Student: The target is an AgmX/PglI C-terminal domain-containing protein from Archangium, possibly just one domain of it.

Target: VPPAAEPPSSIEEGEEPMPELPPGTWDPEEVRVALRAVQPLVRECLVDAALRHPGAQTVRLRFTLEARGERGGFQRPEVVESTLQDPFVLACLLDAFADTQFSAPPGKAPLTLTHPFHFRPRKDGGP

Starting nanobody, numbered sequentially along its chain: DVQLQASGGGSVQAGGSLRLSCVASQNISDVTFMGWYRQVPGSQRERVALIYKGDPLAAGSVEGRFTISRDNAKNSIYLQMNNLKPEDSAVYYCRATYEGSYWGQGTQVTVSS

The two are predicted to dock like this:
Amino acid sequence: VPPAAEPPSSIEEGEEPMPELPPGTWDPEEVRVALRAVQPLVRECLVDAALRHPGAQTVRLRFTLEARGERGGFQRPEVVESTLQDPFVLACLLDAFADTQFSAPPGKAPLTLTHPFHFRPRKDGGP
Amino acid sequence: DVQLQASGGGSVQAGGSLRLSCVASQNISDVTFMGWYRQVPGSQRERVALIYKGDPLAAGSVEGRFTISRDNAKNSIYLQMNNLKPEDSAVYYCRATYEGSYWGQGTQVTVSS
């Protein structure tokens, strides 16, 4: 059996900034489903960004969850804060959100969220 | 629901110029973003240039040579391609993202050395 190849990600990511959701809207688990669905494509963008940009970085995105039938998507993603000045990374993130769909309950009103993506290159295990 | 029609491709010699056009069937003032992508056979489609909230964004490999622009009255975006190189040869596609995302049919660009 080959050894564990590489860590699955060359970045370390921050966690848990989900704000309280308005009552009668999306449940937190439904929002987590959406965020998990977009994570692989977002991670690809952030991994690529970390290859060119050392140090800790934050990109804060605002987007609207919308359900259409039994599918959900991310609408009108926008960058509201970024420590990166790299248009390629911004374009990558916009495409990641546009490309992602997830299972969503029908009848949910649109919900706009702001979510930070904190990341940094994983340091090789030196002392 | 939204139809995008790309045009303006063709064959040119290295160093030449082409201008691509993409016309949308709906008002582009409401679009989240639009842009140009390209693909050579056997490769993944890659980003070339986008317009987001009126701001152009371009990939580093074409920065300085390609310029994206929009004309809301004509529901169109354009890609001005200057100083073309053989590695720019590809099928170019436009994309528009409203609630959903839509792709145009491609237009072939061929740059000969």

Where is the site?

Tutor: It spans the target's strand and loop from Gln75 to Val79 and a helical face including Pro87, Phe88, Ala91, Leu94, Asp95, Ala98 and Asp99. All structures and binding effects here are computed, not measured.

Student: Characterise the effect of changing the binder's threonine 32 to isoleucine, leucine 57 to alanine and glutamate 99 to aspartate.

Tutor: Favourable: predicted binding improves. In CDR3, Glu99 sits near the target's like-charged Glu66, whereas the shorter Asp99 makes a salt bridge and backbone hydrogen bond with target Arg76. That may help, though the replacements come together, and Ile32 and Ala57 make lighter contact than their predecessors. This becomes the current lead.

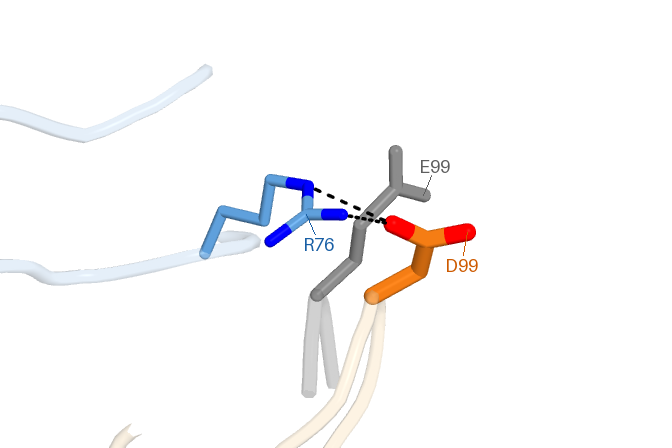
Glutamate 99 to aspartate beside target Arg76, with the old side chain gray, the new orange and target residues blue. Each close-up shows one of several predicted models, with close polar atoms joined by dashes; a bond that most other predictions lack is treated as absent in the text.

Student: Would the binder bind better or worse after isoleucine 32 to methionine and serine 101 to alanine?

Tutor: Far worse, by prediction. Ile32 in CDR1 loses its faint touch on target Glu78, and Ser101 its touch on target Ala98. Such small losses hardly explain the drop.

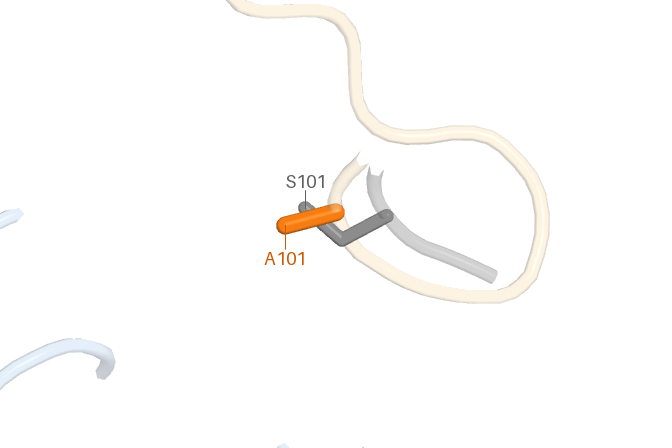
Serine 101 to alanine, with no target residue close enough to draw.

Student: Should phenylalanine 33 to tyrosine, alanine 58 to tyrosine and threonine 97 to phenylalanine be considered a gain-of-binding mutant?

Tutor: No, predicted binding is neutral. Tyr33 adds a hydrogen bond to target Asp95, Phe97 reaches beyond target Pro77 to Leu94 and Ala98, and Tyr58 only grazes target Phe88. Extra contacts bring no clear gain, so the current lead stays.

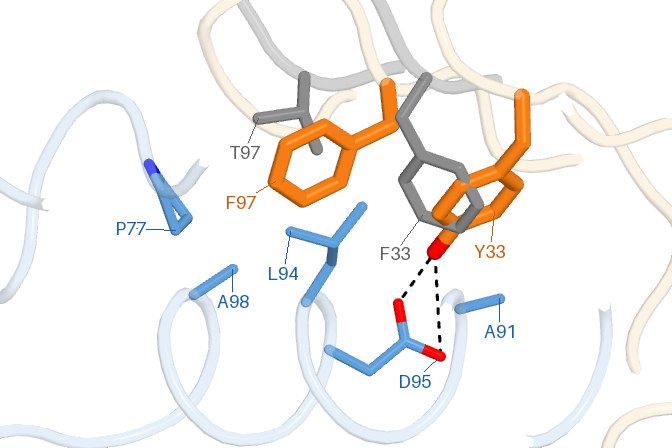
Phenylalanine 33 to tyrosine and threonine 97 to phenylalanine, with target Pro77, Leu94, Asp95 and Ala98.

Student: Indicate whether phenylalanine 33 to tryptophan, arginine 95 to asparagine and aspartate 99 to glutamate raise, lower or preserve binding.

Tutor: They lower it sharply in the prediction, leaving no reliable pose. Neutral asparagine cannot reproduce Arg95's salt bridges to target Asp95 and Asp99, and tryptophan might crowd target Ala91 and Leu94.

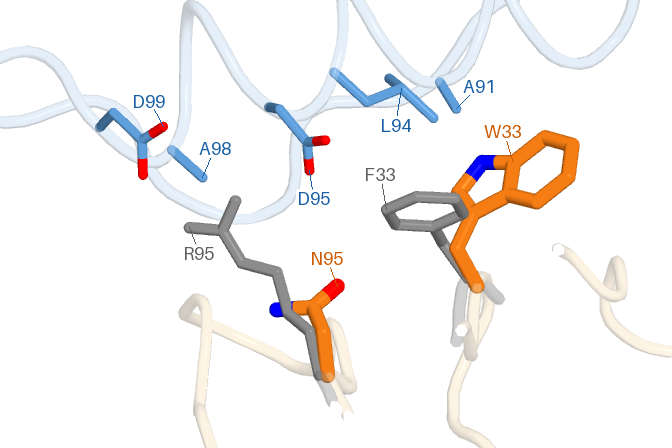
Phenylalanine 33 to tryptophan and arginine 95 to asparagine, with target Ala91, Leu94, Asp95 and Asp99.

Student: Do alanine 59 to proline, threonine 97 to serine and aspartate 99 to arginine leave binding intact?

Tutor: No, predicted binding is badly impaired, and the placement is uncertain. Arg99 would face target Arg76 with a like charge. Proline may also distort CDR2 beside target Phe88, and serine offers target Pro77 less surface.

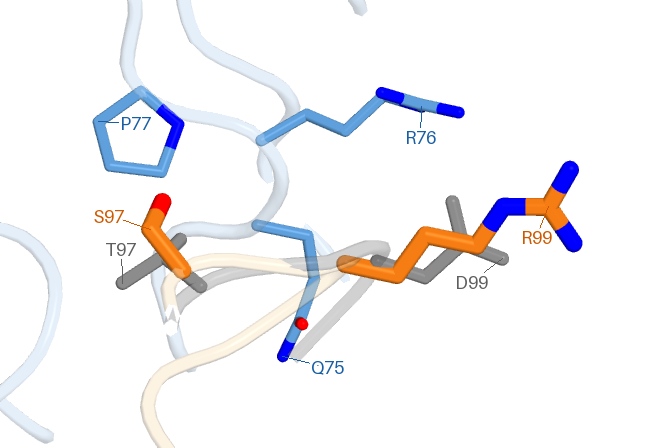
Aspartate 99 to arginine and threonine 97 to serine, with target Gln75, Arg76 and Pro77.

Student: Characterise the effect of valine 31 to phenylalanine and threonine 97 to methionine.

Tutor: Favourable: modelled binding improves. Position 97 trades target Pro77 for Leu94 and Ala98, a nonpolar patch that plausibly suits flexible methionine. Position 31 has no lasting contact either way, but could act indirectly. Both carry forward into the current lead.

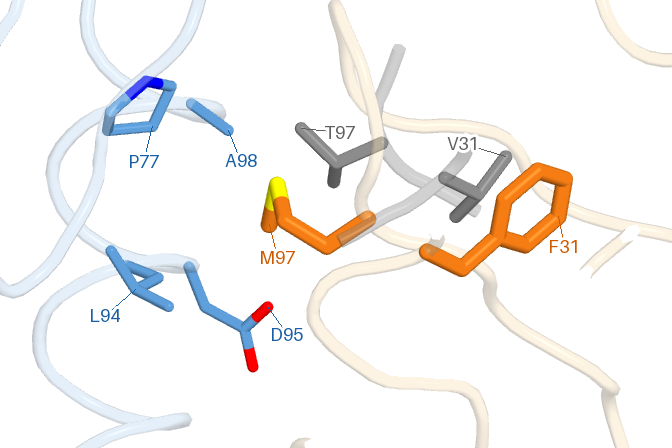
Threonine 97 to methionine and valine 31 to phenylalanine, with target Pro77, Leu94 and Ala98.

Student: Is binding better or worse after isoleucine 32 to valine and alanine 58 to tyrosine?

Tutor: Worse, the prediction suggests. Ile32 brushes target Pro77 and Leu94, while the smaller valine reaches only Leu94. Position 58 still skims target Phe88, so the contacts explain little.

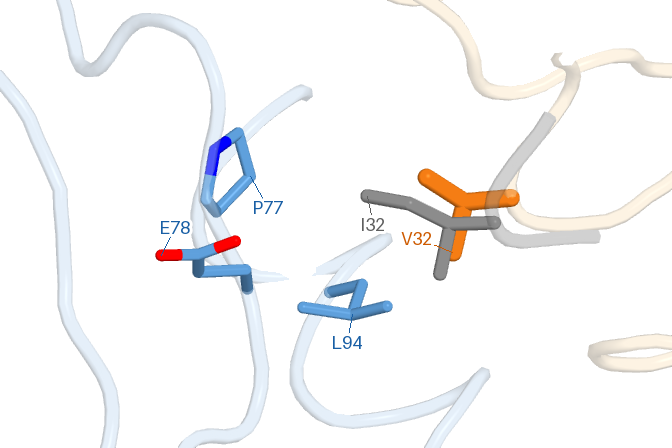
Isoleucine 32 to valine, with target Pro77, Glu78 and Leu94.

Student: Is isoleucine 32 to arginine with lysine 53 to glycine a gain-of-binding mutant?

Tutor: No, it is predicted to lose much binding. Arg32 finds no steady partner, and Gly53 gives up a light touch on target Val79. The binder's Phe33, Tyr52 and Met97 also lose target Leu94, Pro87 and Ala98 respectively, suggesting a looser hydrophobic fit.

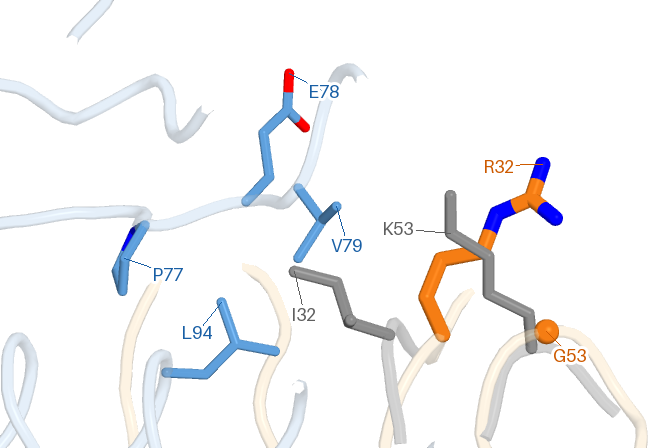
Isoleucine 32 to arginine and lysine 53 to glycine, with target Pro77, Val79 and Leu94.

Student: Do isoleucine 32 to leucine and methionine 97 to leucine raise, lower or preserve binding?

Tutor: They lower computed binding greatly. Leu97 keeps target Leu94 and Ala98, and Leu32 settles against target Glu78. However, the binder's Phe33 loses target Leu94, and Tyr52 exchanges target Pro87 and Leu90 for Leu94. Side-chain shape may matter even when chemistry is conserved.

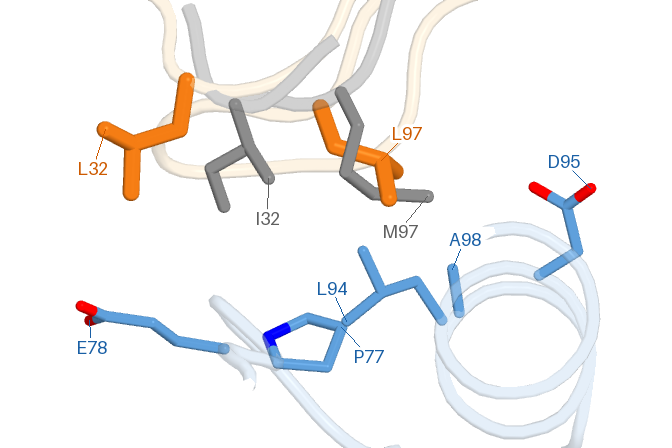
Methionine 97 to leucine and isoleucine 32 to leucine, with target Glu78, Leu94 and Ala98.

Student: Do serine 29 to threonine, alanine 58 to tyrosine and serine 101 to glycine leave binding intact?

Tutor: Yes, and they are predicted to improve it, giving a new current lead. Position 29 stays out of contact, while 58 and 101 still just brush target Phe88 and Ala98. The benefit may be indirect: the binder's Tyr52, Ala57 and Met97 gain target Leu94, Pro87 and Asp95 respectively, though Leu50 loses target Ala91. Tyr58 also appears in neutral and worse mutants, so it cannot be credited alone.

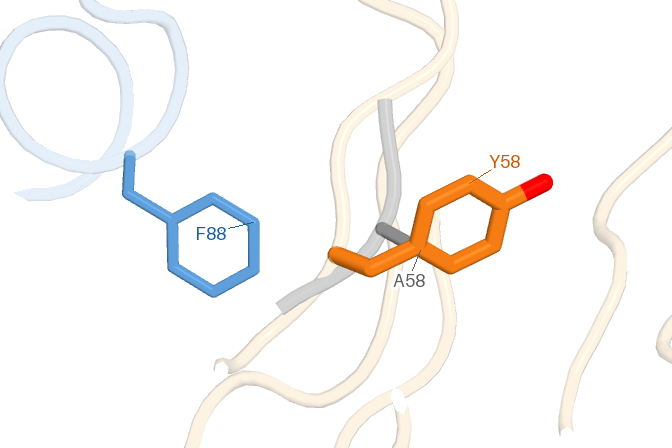
Alanine 58 to tyrosine, with target Phe88.

Student: Characterise the effect of isoleucine 32 to arginine, alanine 57 to threonine and tyrosine 58 to tryptophan.

Tutor: Unfavourable: predicted binding suffers, although Arg32 forms a salt bridge with target Glu78. Positions 57 and 58 keep their contacts, but the binder's Tyr52 loses target Leu94 and Arg95 sits less snugly against target Asp95. The new charge pair apparently fails to compensate.

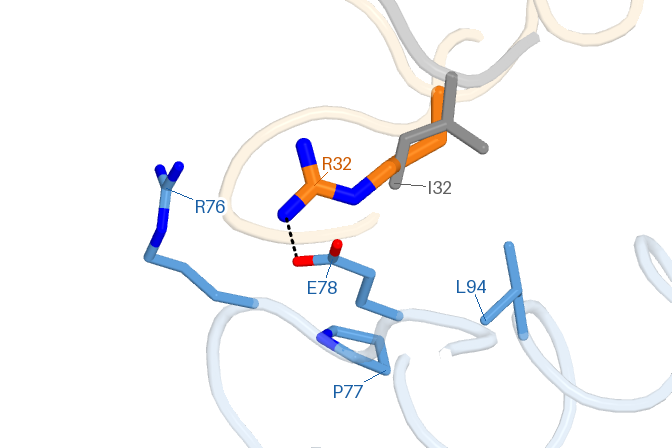
Isoleucine 32 to arginine, with target Pro77, Glu78 and Leu94.

Student: Would binding be better or worse after leucine 50 to lysine, tyrosine 58 to phenylalanine and arginine 95 to lysine?

Tutor: Much worse in the prediction, with no dependable pose. Lys50 would put a charge where leucine meets target Phe88. Lys95 stays positive but lacks arginine's broad, forked tip, which may be needed to span two target aspartates.

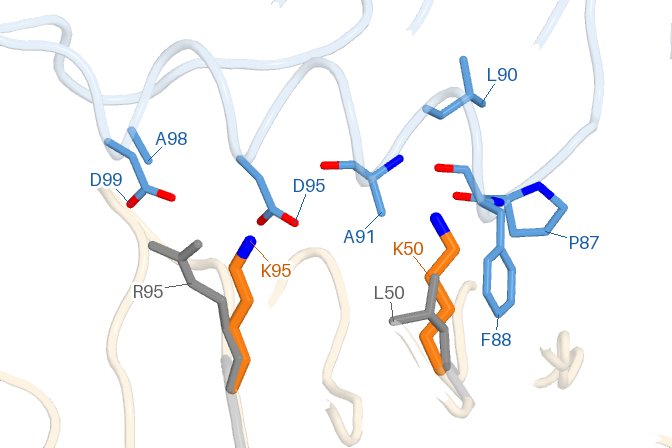
Arginine 95 to lysine and leucine 50 to lysine, with target Phe88, Asp95 and Asp99.

Student: Does tyrosine 52 to valine, with arginine 95 and methionine 97 both to tyrosine, count as gain-of-binding?

Tutor: No, it loses predicted binding heavily, and no convincing complex emerges. Valine probably cannot cover target Pro87, Leu90 and Leu94 as the ring does. Tyr95 removes the positive charge, and Tyr97 may crowd the helix.

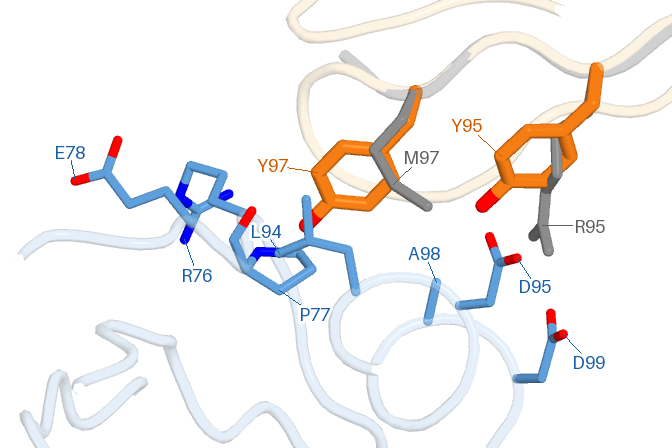
Methionine 97 to tyrosine and arginine 95 to tyrosine, with target Leu94, Asp95, Ala98 and Asp99.

Student: Indicate whether phenylalanine 33 to leucine, tyrosine 58 to alanine and arginine 95 to leucine raise, lower or preserve binding.

Tutor: They lower modelled binding steeply, and the pose changes. Leu95 lies against target Pro87, its salt bridges gone. Leu33 keeps target Ala91 but not Leu94, and Ala58 loses contact. Losing the charged anchor may let the binder move.

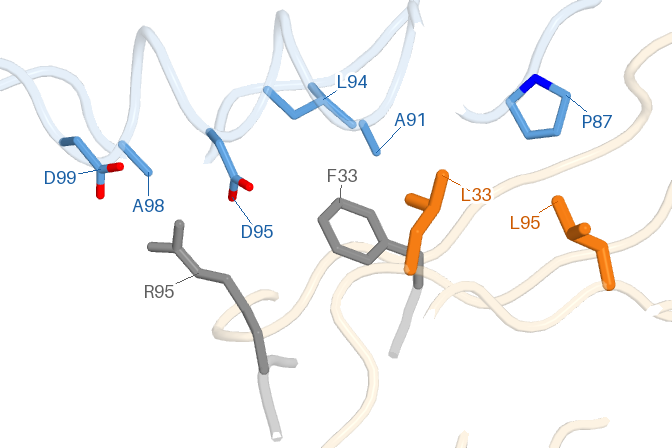
Phenylalanine 33 to leucine and arginine 95 to leucine, with target Pro87, Ala91, Leu94 and Asp95.

Student: Do isoleucine 32 to glutamate, phenylalanine 33 to isoleucine and leucine 50 to glycine leave binding intact?

Tutor: No, predicted binding is severely impaired and the binder shifts. Ile33 moves to target Pro87 and Leu90, Gly50 scarcely reaches Phe88, and Glu32 grazes Val79. Framework Tyr37 loses its hydrogen bond to target Asp95. The larger side chains at 33 and 50 probably help hold the alignment.

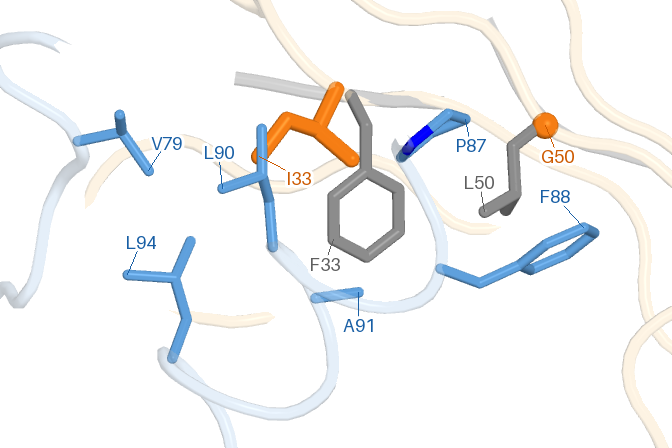
Phenylalanine 33 to isoleucine and leucine 50 to glycine, with target Pro87, Phe88, Leu90 and Leu94.

Student: Characterise the effect of tyrosine 52 to tryptophan, alanine 57 to valine and alanine 59 to methionine.

Tutor: Neutral: predicted binding is essentially unaltered. Trp52 keeps tyrosine's partners and adds target Ala91, while Val57 and Met59 still rest on target Phe88. CDR2 seems to tolerate larger nonpolar groups here, but the current lead stays.

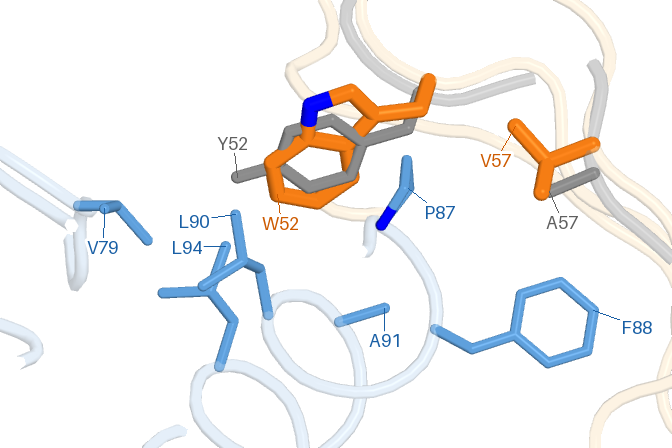
Tyrosine 52 to tryptophan and alanine 57 to valine, with target Pro87, Phe88, Ala91 and Leu94.

Student: Is binding better or worse after isoleucine 32 to leucine, alanine 59 to aspartate and arginine 95 to glutamine?

Tutor: Far worse, as modelled, with a shifted pose. Leu32 and Gln95 have no steady contacts, so that arginine's salt bridges vanish. Asp59 places a charge against target Phe88, probably a poor match.

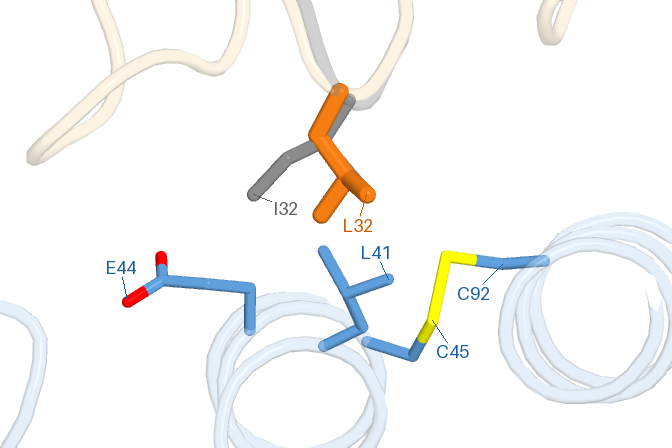
Isoleucine 32 to leucine, with target Leu41, Glu44, Cys45 and Cys92.

Student: Which design is best overall?

Tutor: The current lead, with Thr29, Phe31, Ile32, Ala57, Tyr58, Met97, Asp99 and Gly101. Its predicted binding is far better than the start's, and its interface is confidently modelled.

Final sequence: DVQLQASGGGSVQAGGSLRLSCVASQNITDFIFMGWYRQVPGSQRERVALIYKGDPAYAGSVEGRFTISRDNAKNSIYLQMNNLKPEDSAVYYCRAMYDGGYWGQGTQVTVSS

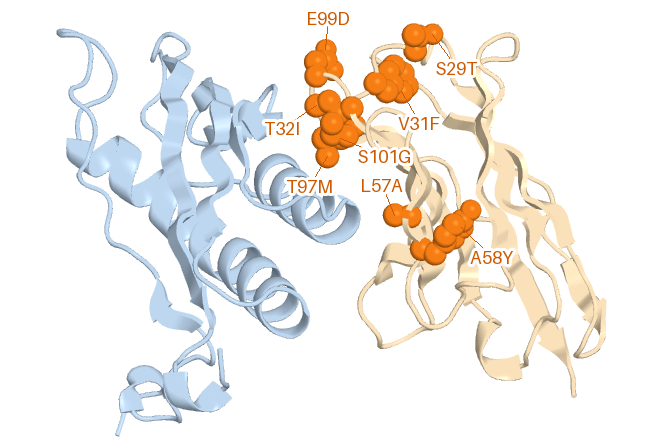
The final complex, with the target pale blue, the binder pale orange and side chains differing from the start as orange spheres.

Student: What does this target want from a binder?

Tutor: The predictions favour positive charge facing its aspartates: binder Arg95 bridges target Asp95 and Asp99, while framework Arg47 and Tyr37 also engage Asp95. They favour hydrophobic cover on its helix, from binder aromatics at 33 and 52, Met97, and nonpolar residues at 50, 57 and 59. Binder Asp99 suits target Arg76, although the final model retains only their backbone hydrogen bond.

They disfavour replacing binder Arg95 or Ile32, shrinking 33, 50 or 52, and placing charge against target Phe88 or arginine opposite target Arg76. Every mutant combines replacements, so these individual preferences remain inferences.